User: How does a nanobody grip a patch of strands and loop where nonpolar side chains lie among charged and polar ones? The target is a PilZ domain-containing protein from Nitrospirota.

Target sequence: MVDKRQHIRVPFSGKARLSTQDDVPVDVTISNMSFGGLLFHTSHLFDLGKQVVINITGTHEDTSFREMVTGKIVAVHRGPVGNSFGIRFISYLTQEKSPCLYSWVDSHEGKPIPSFLRNSTGAV

Starting nanobody: EVQLQASGGGLVQAGGSLRLSCAASRSISDLHRFGWYRQAPGKQRELVASIKIGFPGRYPDSVKGRFAISRDNAENTVYLQMNSLKPEDTAVYYCNTLDWDVRDFWGQGTQVTVSS

Model: It has to cover exposed valine, proline and methionine without stranding nearby polar groups away from water. Every structure and outcome here is computed, with no binding measurements behind it. Numbering is sequential along each chain, with no antibody scheme. Mutations are always in the binder, and each round is compared with the baseline, the best design so far.

User: What do D30→F and L98→E do?

Model: Predicted affinity rises, and both enter the baseline. In CDR1, D30 lies against target R66, while F30 also reaches M68, plausibly a good nonpolar partner for a ring. Position 98 in CDR3 only grazes the target with either residue, and binder D101 loses its salt bridge to target R17. The ring is the likelier source of the gain, but it is not tested alone.

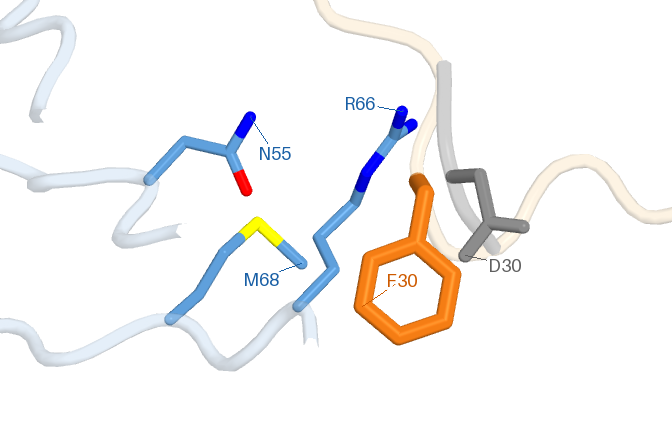
D30→F beside target N55, R66 and M68, with the old side chain gray, the new one orange and target residues blue. In every panel, a dashed line is a polar contact in that particular model; the description keeps to bonds found in a majority of the models.

User: What about F30→W with W100→M?

Model: Predicted affinity falls sharply, with no reliable pose. In the baseline, CDR3's W100 hydrogen bonds through its backbone to target R17 and lies across R17, S19, P25, V53, N55 and M68. A flexible methionine probably cannot replace that broad surface, though the bulkier W30 may share the blame.

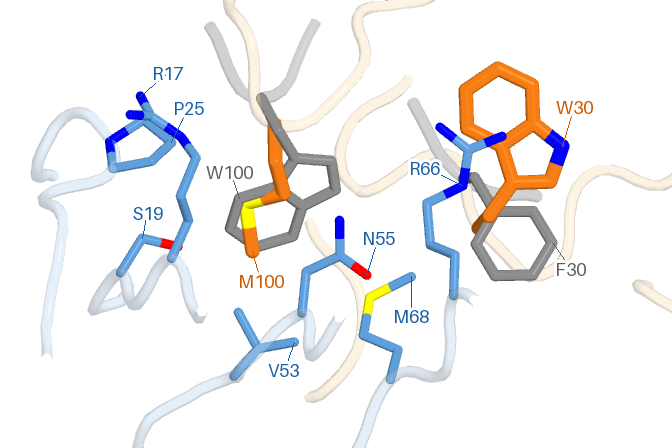
W100→M and F30→W with target R17, S19, P25, V53, N55, R66 and M68.

User: And G54→D with F55→W, in CDR2?

Model: Predicted affinity holds about level, so the baseline stays. D54 keeps the backbone hydrogen bond to target Q51 and adds a bond to T70. W55 covers target T20, Q21, Q51 and V53, as F55 does, plus V52. The extra contacts bring no net benefit.

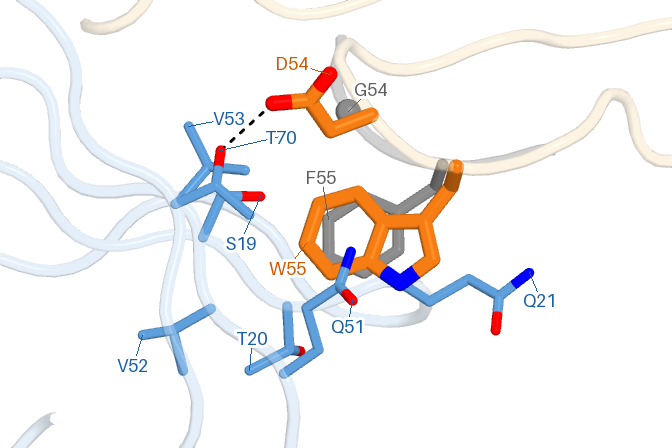
F55→W and G54→D with target S19, T20, Q21, Q51, V52, V53 and T70.

User: Suppose H32→P, W100→Y and D101→F come together.

Model: There is a steep fall in predicted affinity, and the binder cannot be placed with confidence. Proline lacks the side chain with which H32 hydrogen bonds to target S19 and touches P25. Tyrosine offers less surface than W100, and F101 removes an acid near target R17. Any of these could matter.

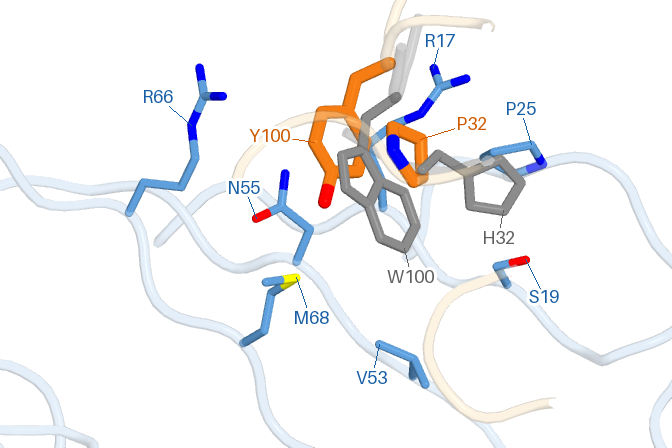
W100→Y and H32→P, laid onto the baseline pose, with target R17, S19, P25, V53, N55, R66 and M68.

User: What does F55→R do alone?

Model: Predicted affinity falls heavily, leaving no trustworthy pose. The F55 ring rests on target V53 and against T20, Q21 and Q51. Arginine is flexible and costly to strip of water, so it likely makes a poor substitute on this uncharged patch.

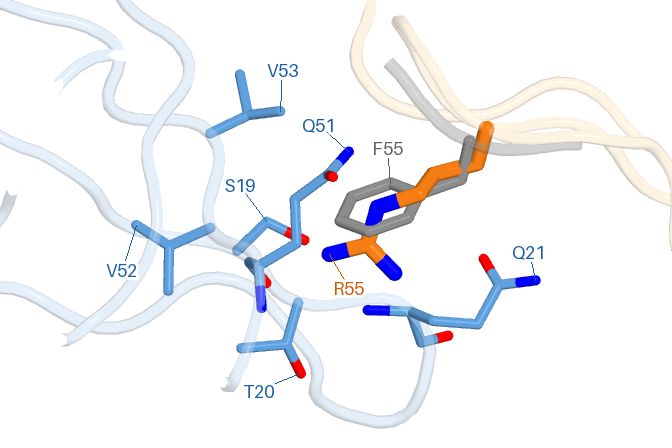
F55→R, laid onto the baseline pose, with target S19, T20, Q21, Q51, V52 and V53.

User: How do G57→A, D101→E and R103→Q fare?

Model: They raise predicted affinity, and all three are carried forward. D101 only skims target R17, whereas the longer E101 settles against it. Binder F55 also gains contact with target S19. Positions 57 and 103 have no lasting target contact before or after, so better reach at 101 is a tempting explanation, though not an isolated one.

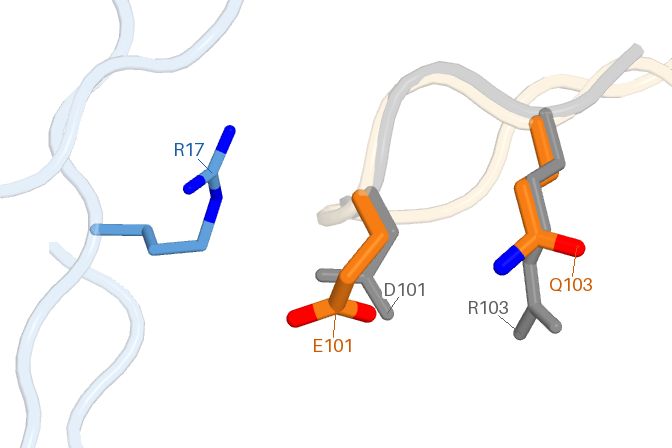
D101→E and R103→Q with target R17.

User: Next, F30→Q, G54→D and F55→D?

Model: Predicted affinity falls a long way, and no dependable pose emerges. The binder gives up the ring on target R66 and M68 and the ring over V53. Since D54 is tolerated alongside W55, the lost rings are the stronger suspects, though adjacent acids may add a cost.

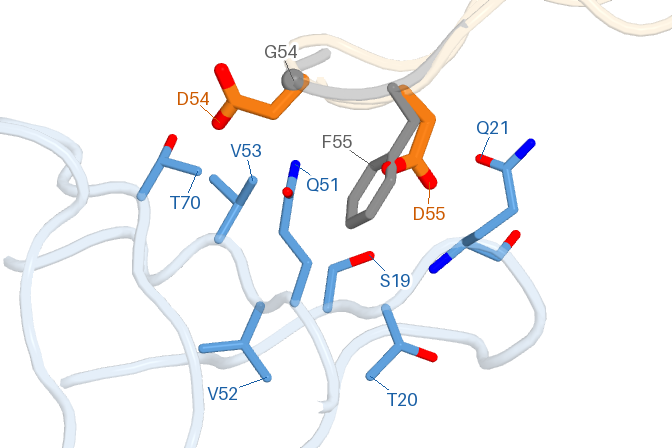
F55→D and G54→D, laid onto the baseline pose, with target S19, T20, Q21, Q51, V52, V53 and T70.

User: And G54→N by itself?

Model: Predicted affinity falls. N54 retains the backbone bond to target Q51 and adds a hydrogen bond to T70, while binder K52 gains one to target S19. These contacts do not explain the loss, and G54 stays.

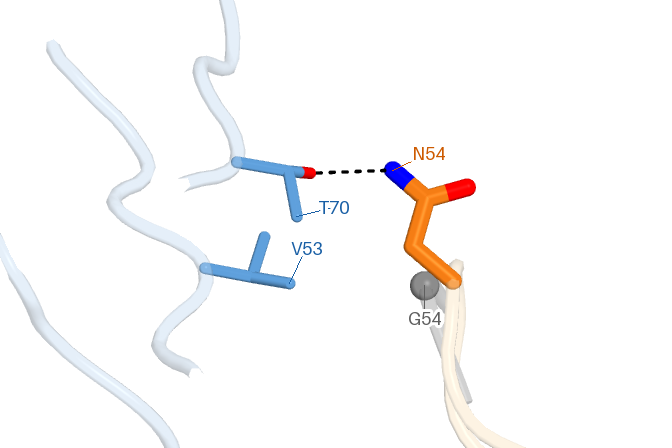
G54→N with target V53 and T70.

User: What happens with F55→Y?

Model: This lowers predicted affinity. Y55 hydrogen bonds to the target backbone at S19 and Q51, but no longer packs against S19 or V52, and binder P56 loses its backbone bond to target Q21. Accommodating the hydroxyl may shift the ring and loop at a cost the new bonds do not repay.

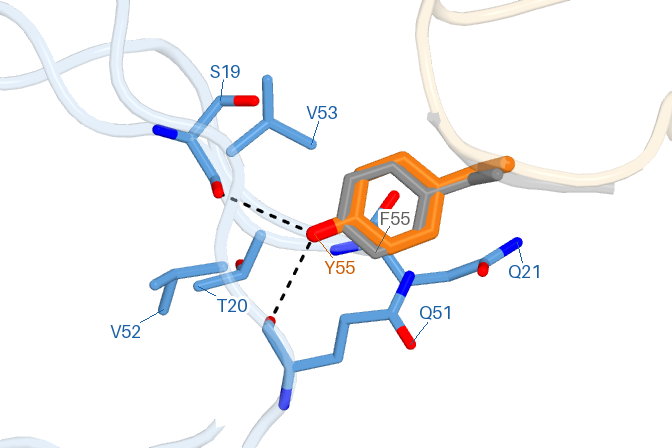
F55→Y with target S19, T20, Q21, Q51, V52 and V53.

User: What of S29→P with I53→D?

Model: Predicted affinity falls markedly. Binder I53 leans on target M68, but D53 only brushes M68 and V53. Binder F30 also loses target M68, and H32 its packing on target S19. P29 gains a backbone bond to target N55, which does not compensate. A charge beside methionine is plausibly unfavorable, although proline could also distort CDR1.

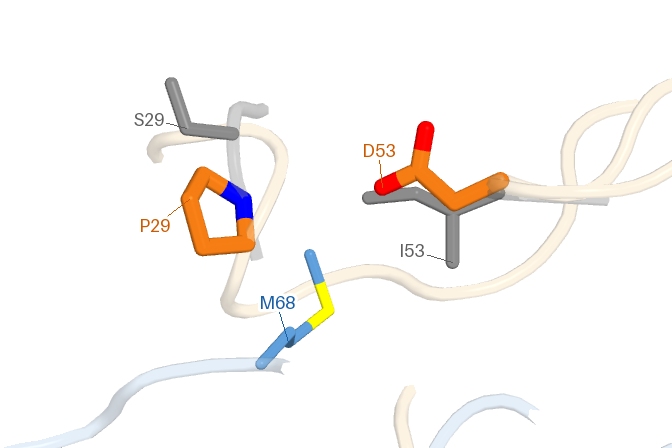
I53→D and S29→P with target M68.

User: Does F30→Y make a difference?

Model: Predicted affinity is essentially unchanged, and F30 remains. Both rings lie against target R66 and M68, which suggests this position has room for a hydroxyl but little use for it.

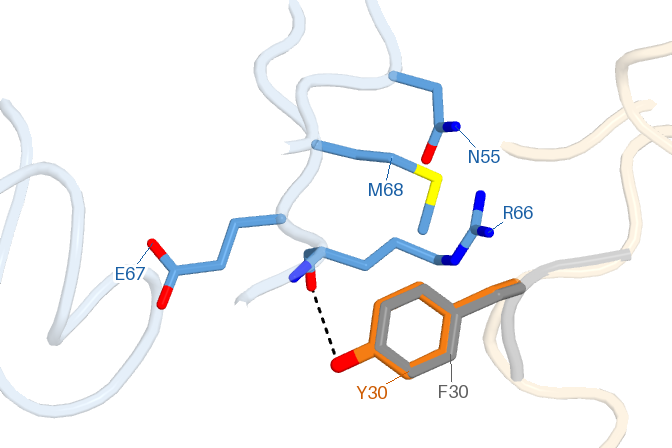
F30→Y with target N55, R66, E67 and M68.

User: And W100→N?

Model: The fall in predicted affinity is large, with no credible pose. Asparagine could in principle keep the backbone bond to target R17, but it is too small to span P25, V53 and M68. This lone mutation points to the tryptophan side chain as an anchor.

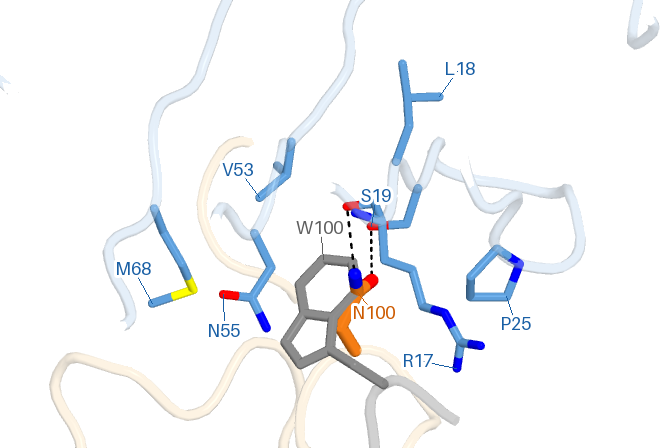
W100→N with target R17, L18, S19, P25, V53, N55 and M68.

User: How about F30→Y, W100→F and E101→V?

Model: Predicted affinity falls sharply. F100 keeps the backbone bond to target R17 and touches P25, N55 and M68, but loses packing on R17, S19 and V53. V101 hardly reaches target R17, and binder H32 and F55 loosen from target S19 and V52, respectively. Y30 adds a bond to the backbone of target R66 and is neutral alone, so the CDR3 mutations probably drive the loss.

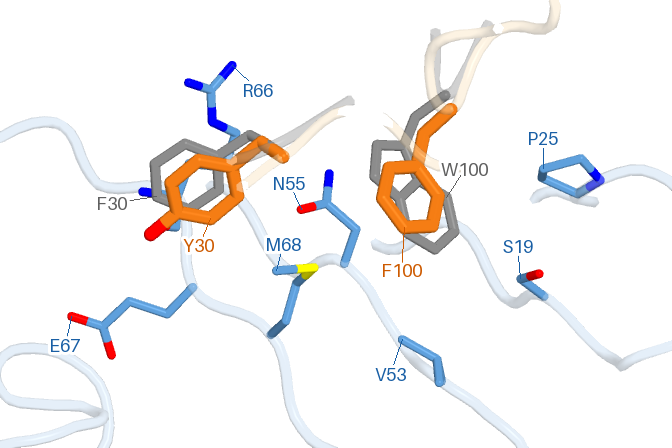
W100→F and F30→Y with target S19, P25, V53, N55, R66, E67 and M68.

User: What does H32→N do?

Model: Predicted affinity rises, and N32 joins the baseline. H32 hydrogen bonds to target S19 and presses against S19 and P25, while N32 only grazes them. Those lost contacts do not account for a gain. Perhaps the smaller residue lets its neighbors settle: in the new baseline, binder W100 also touches target L18, and E101 forms a salt bridge with target R17.

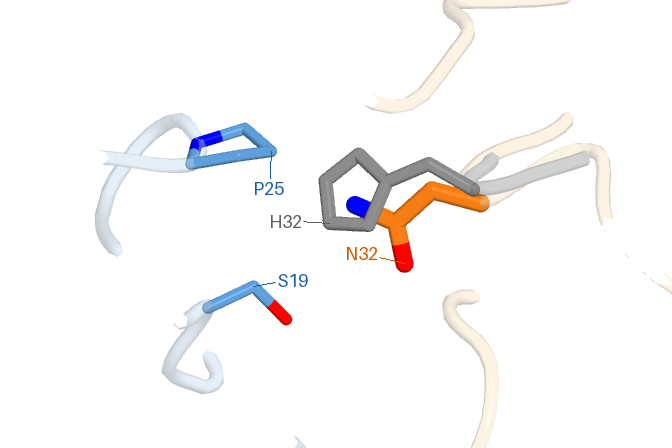
H32→N with target S19 and P25.

User: Then F30→E, N32→Y and E101→D?

Model: Together they bring a large fall in predicted affinity. E30 makes no lasting contact where F30 covers target R66 and M68, despite the arginine's opposite charge. The shorter D101 loses the salt bridge to target R17. Y32 packs against target S19 and P25 and bonds to the D23 backbone, but whether that helps or crowds cannot be separated from the other mutations.

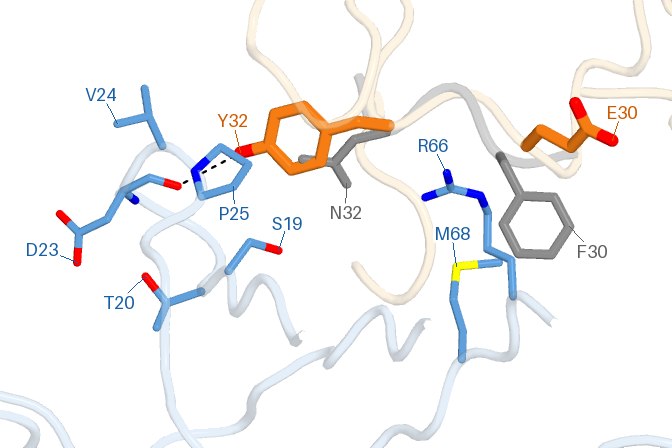
N32→Y and F30→E with target S19, T20, D23, V24, P25, R66 and M68.

User: What about F30→Y, F55→A and R58→M?

Model: Predicted affinity falls steeply, and the pose becomes uncertain. Alanine removes the ring covering target S19 to Q21 and Q51 to V53, while methionine cannot make binder R58's salt bridge to target D22. With Y30 tolerated earlier, these CDR2 losses are the likely cause.

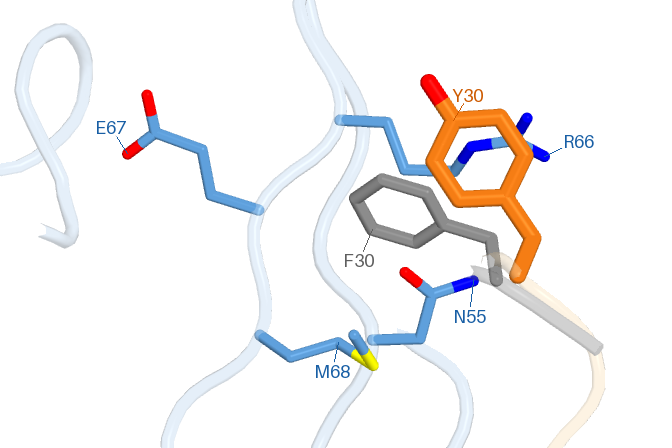
F30→Y, laid onto the baseline pose, with target N55, R66, E67 and M68.

User: And G54→R with E101→K?

Model: They lower predicted affinity greatly, with no convincing pose. K101 replaces the salt bridge partner of target R17 with a like charge, which should repel it. R54 adds bulk where glycine's backbone bonds to target Q51. Either could contribute.

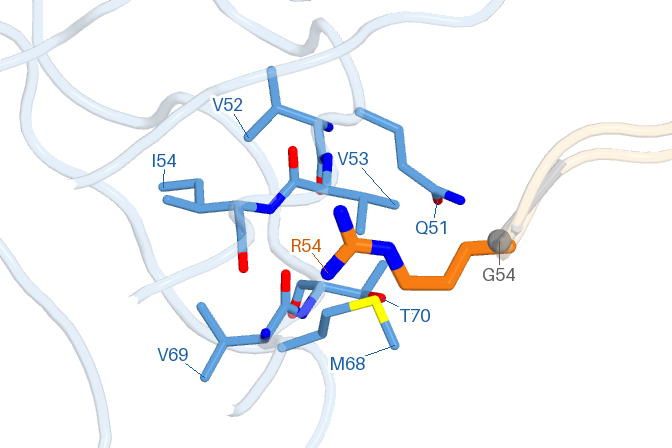
G54→R, laid onto the baseline pose, with target Q51, V52, V53, I54, M68, V69 and T70.

User: What does W100→T do?

Model: Again predicted affinity falls drastically, and no pose is reliable. A short, branched threonine presumably leaves bare most of what W100 covers, from target R17, L18, S19 and P25 across to V53, N55 and M68.

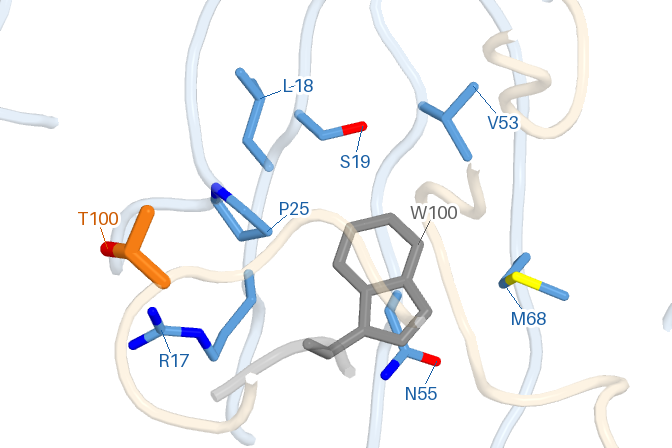
W100→T, laid onto the baseline pose, with target R17, L18, S19, P25, V53, N55 and M68.

User: Which design comes out best overall?

Model: The one carrying D30→F, H32→N, G57→A, L98→E, D101→E and R103→Q. Its predicted affinity is far above the starting design's, and its interface is modelled with confidence.

Final nanobody: EVQLQASGGGLVQAGGSLRLSCAASRSISFLNRFGWYRQAPGKQRELVASIKIGFPARYPDSVKGRFAISRDNAENTVYLQMNSLKPEDTAVYYCNTEDWEVQDFWGQGTQVTVSS

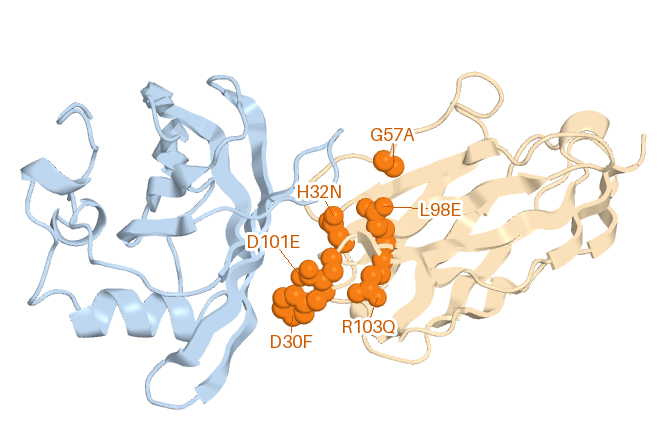
The whole final complex, with the target pale blue, the binder pale orange and side chains that differ from the start as orange spheres.

User: So what does this target want from a binder?

Model: The predictions favor an aromatic residue from each CDR. W100 spans the strands and target P25, and every variant replacing it fares far worse. F55 covers the patch around target V53, where tryptophan is tolerated alongside D54, tyrosine costs something and arginine costs much more. At 30, phenylalanine or tyrosine suits target R66 and M68.

Around these rings, the favored design keeps nonpolar I53 on target M68 and V102 on target V24 and P25. E101 pairs with target R17, R58 pairs with target D22, and K52 bonds to the backbone of the target loop, although none of these five is tested alone. Asparagine is favored over histidine at 32, and glycine over asparagine at 54.

The predictions argue against trading the rings for small or charged side chains and, less firmly, against an acid at 53 or a positive charge facing target R17. Extra hydrogen bonds are no guarantee either, since N54 and Y55 each make new ones and still lower predicted affinity.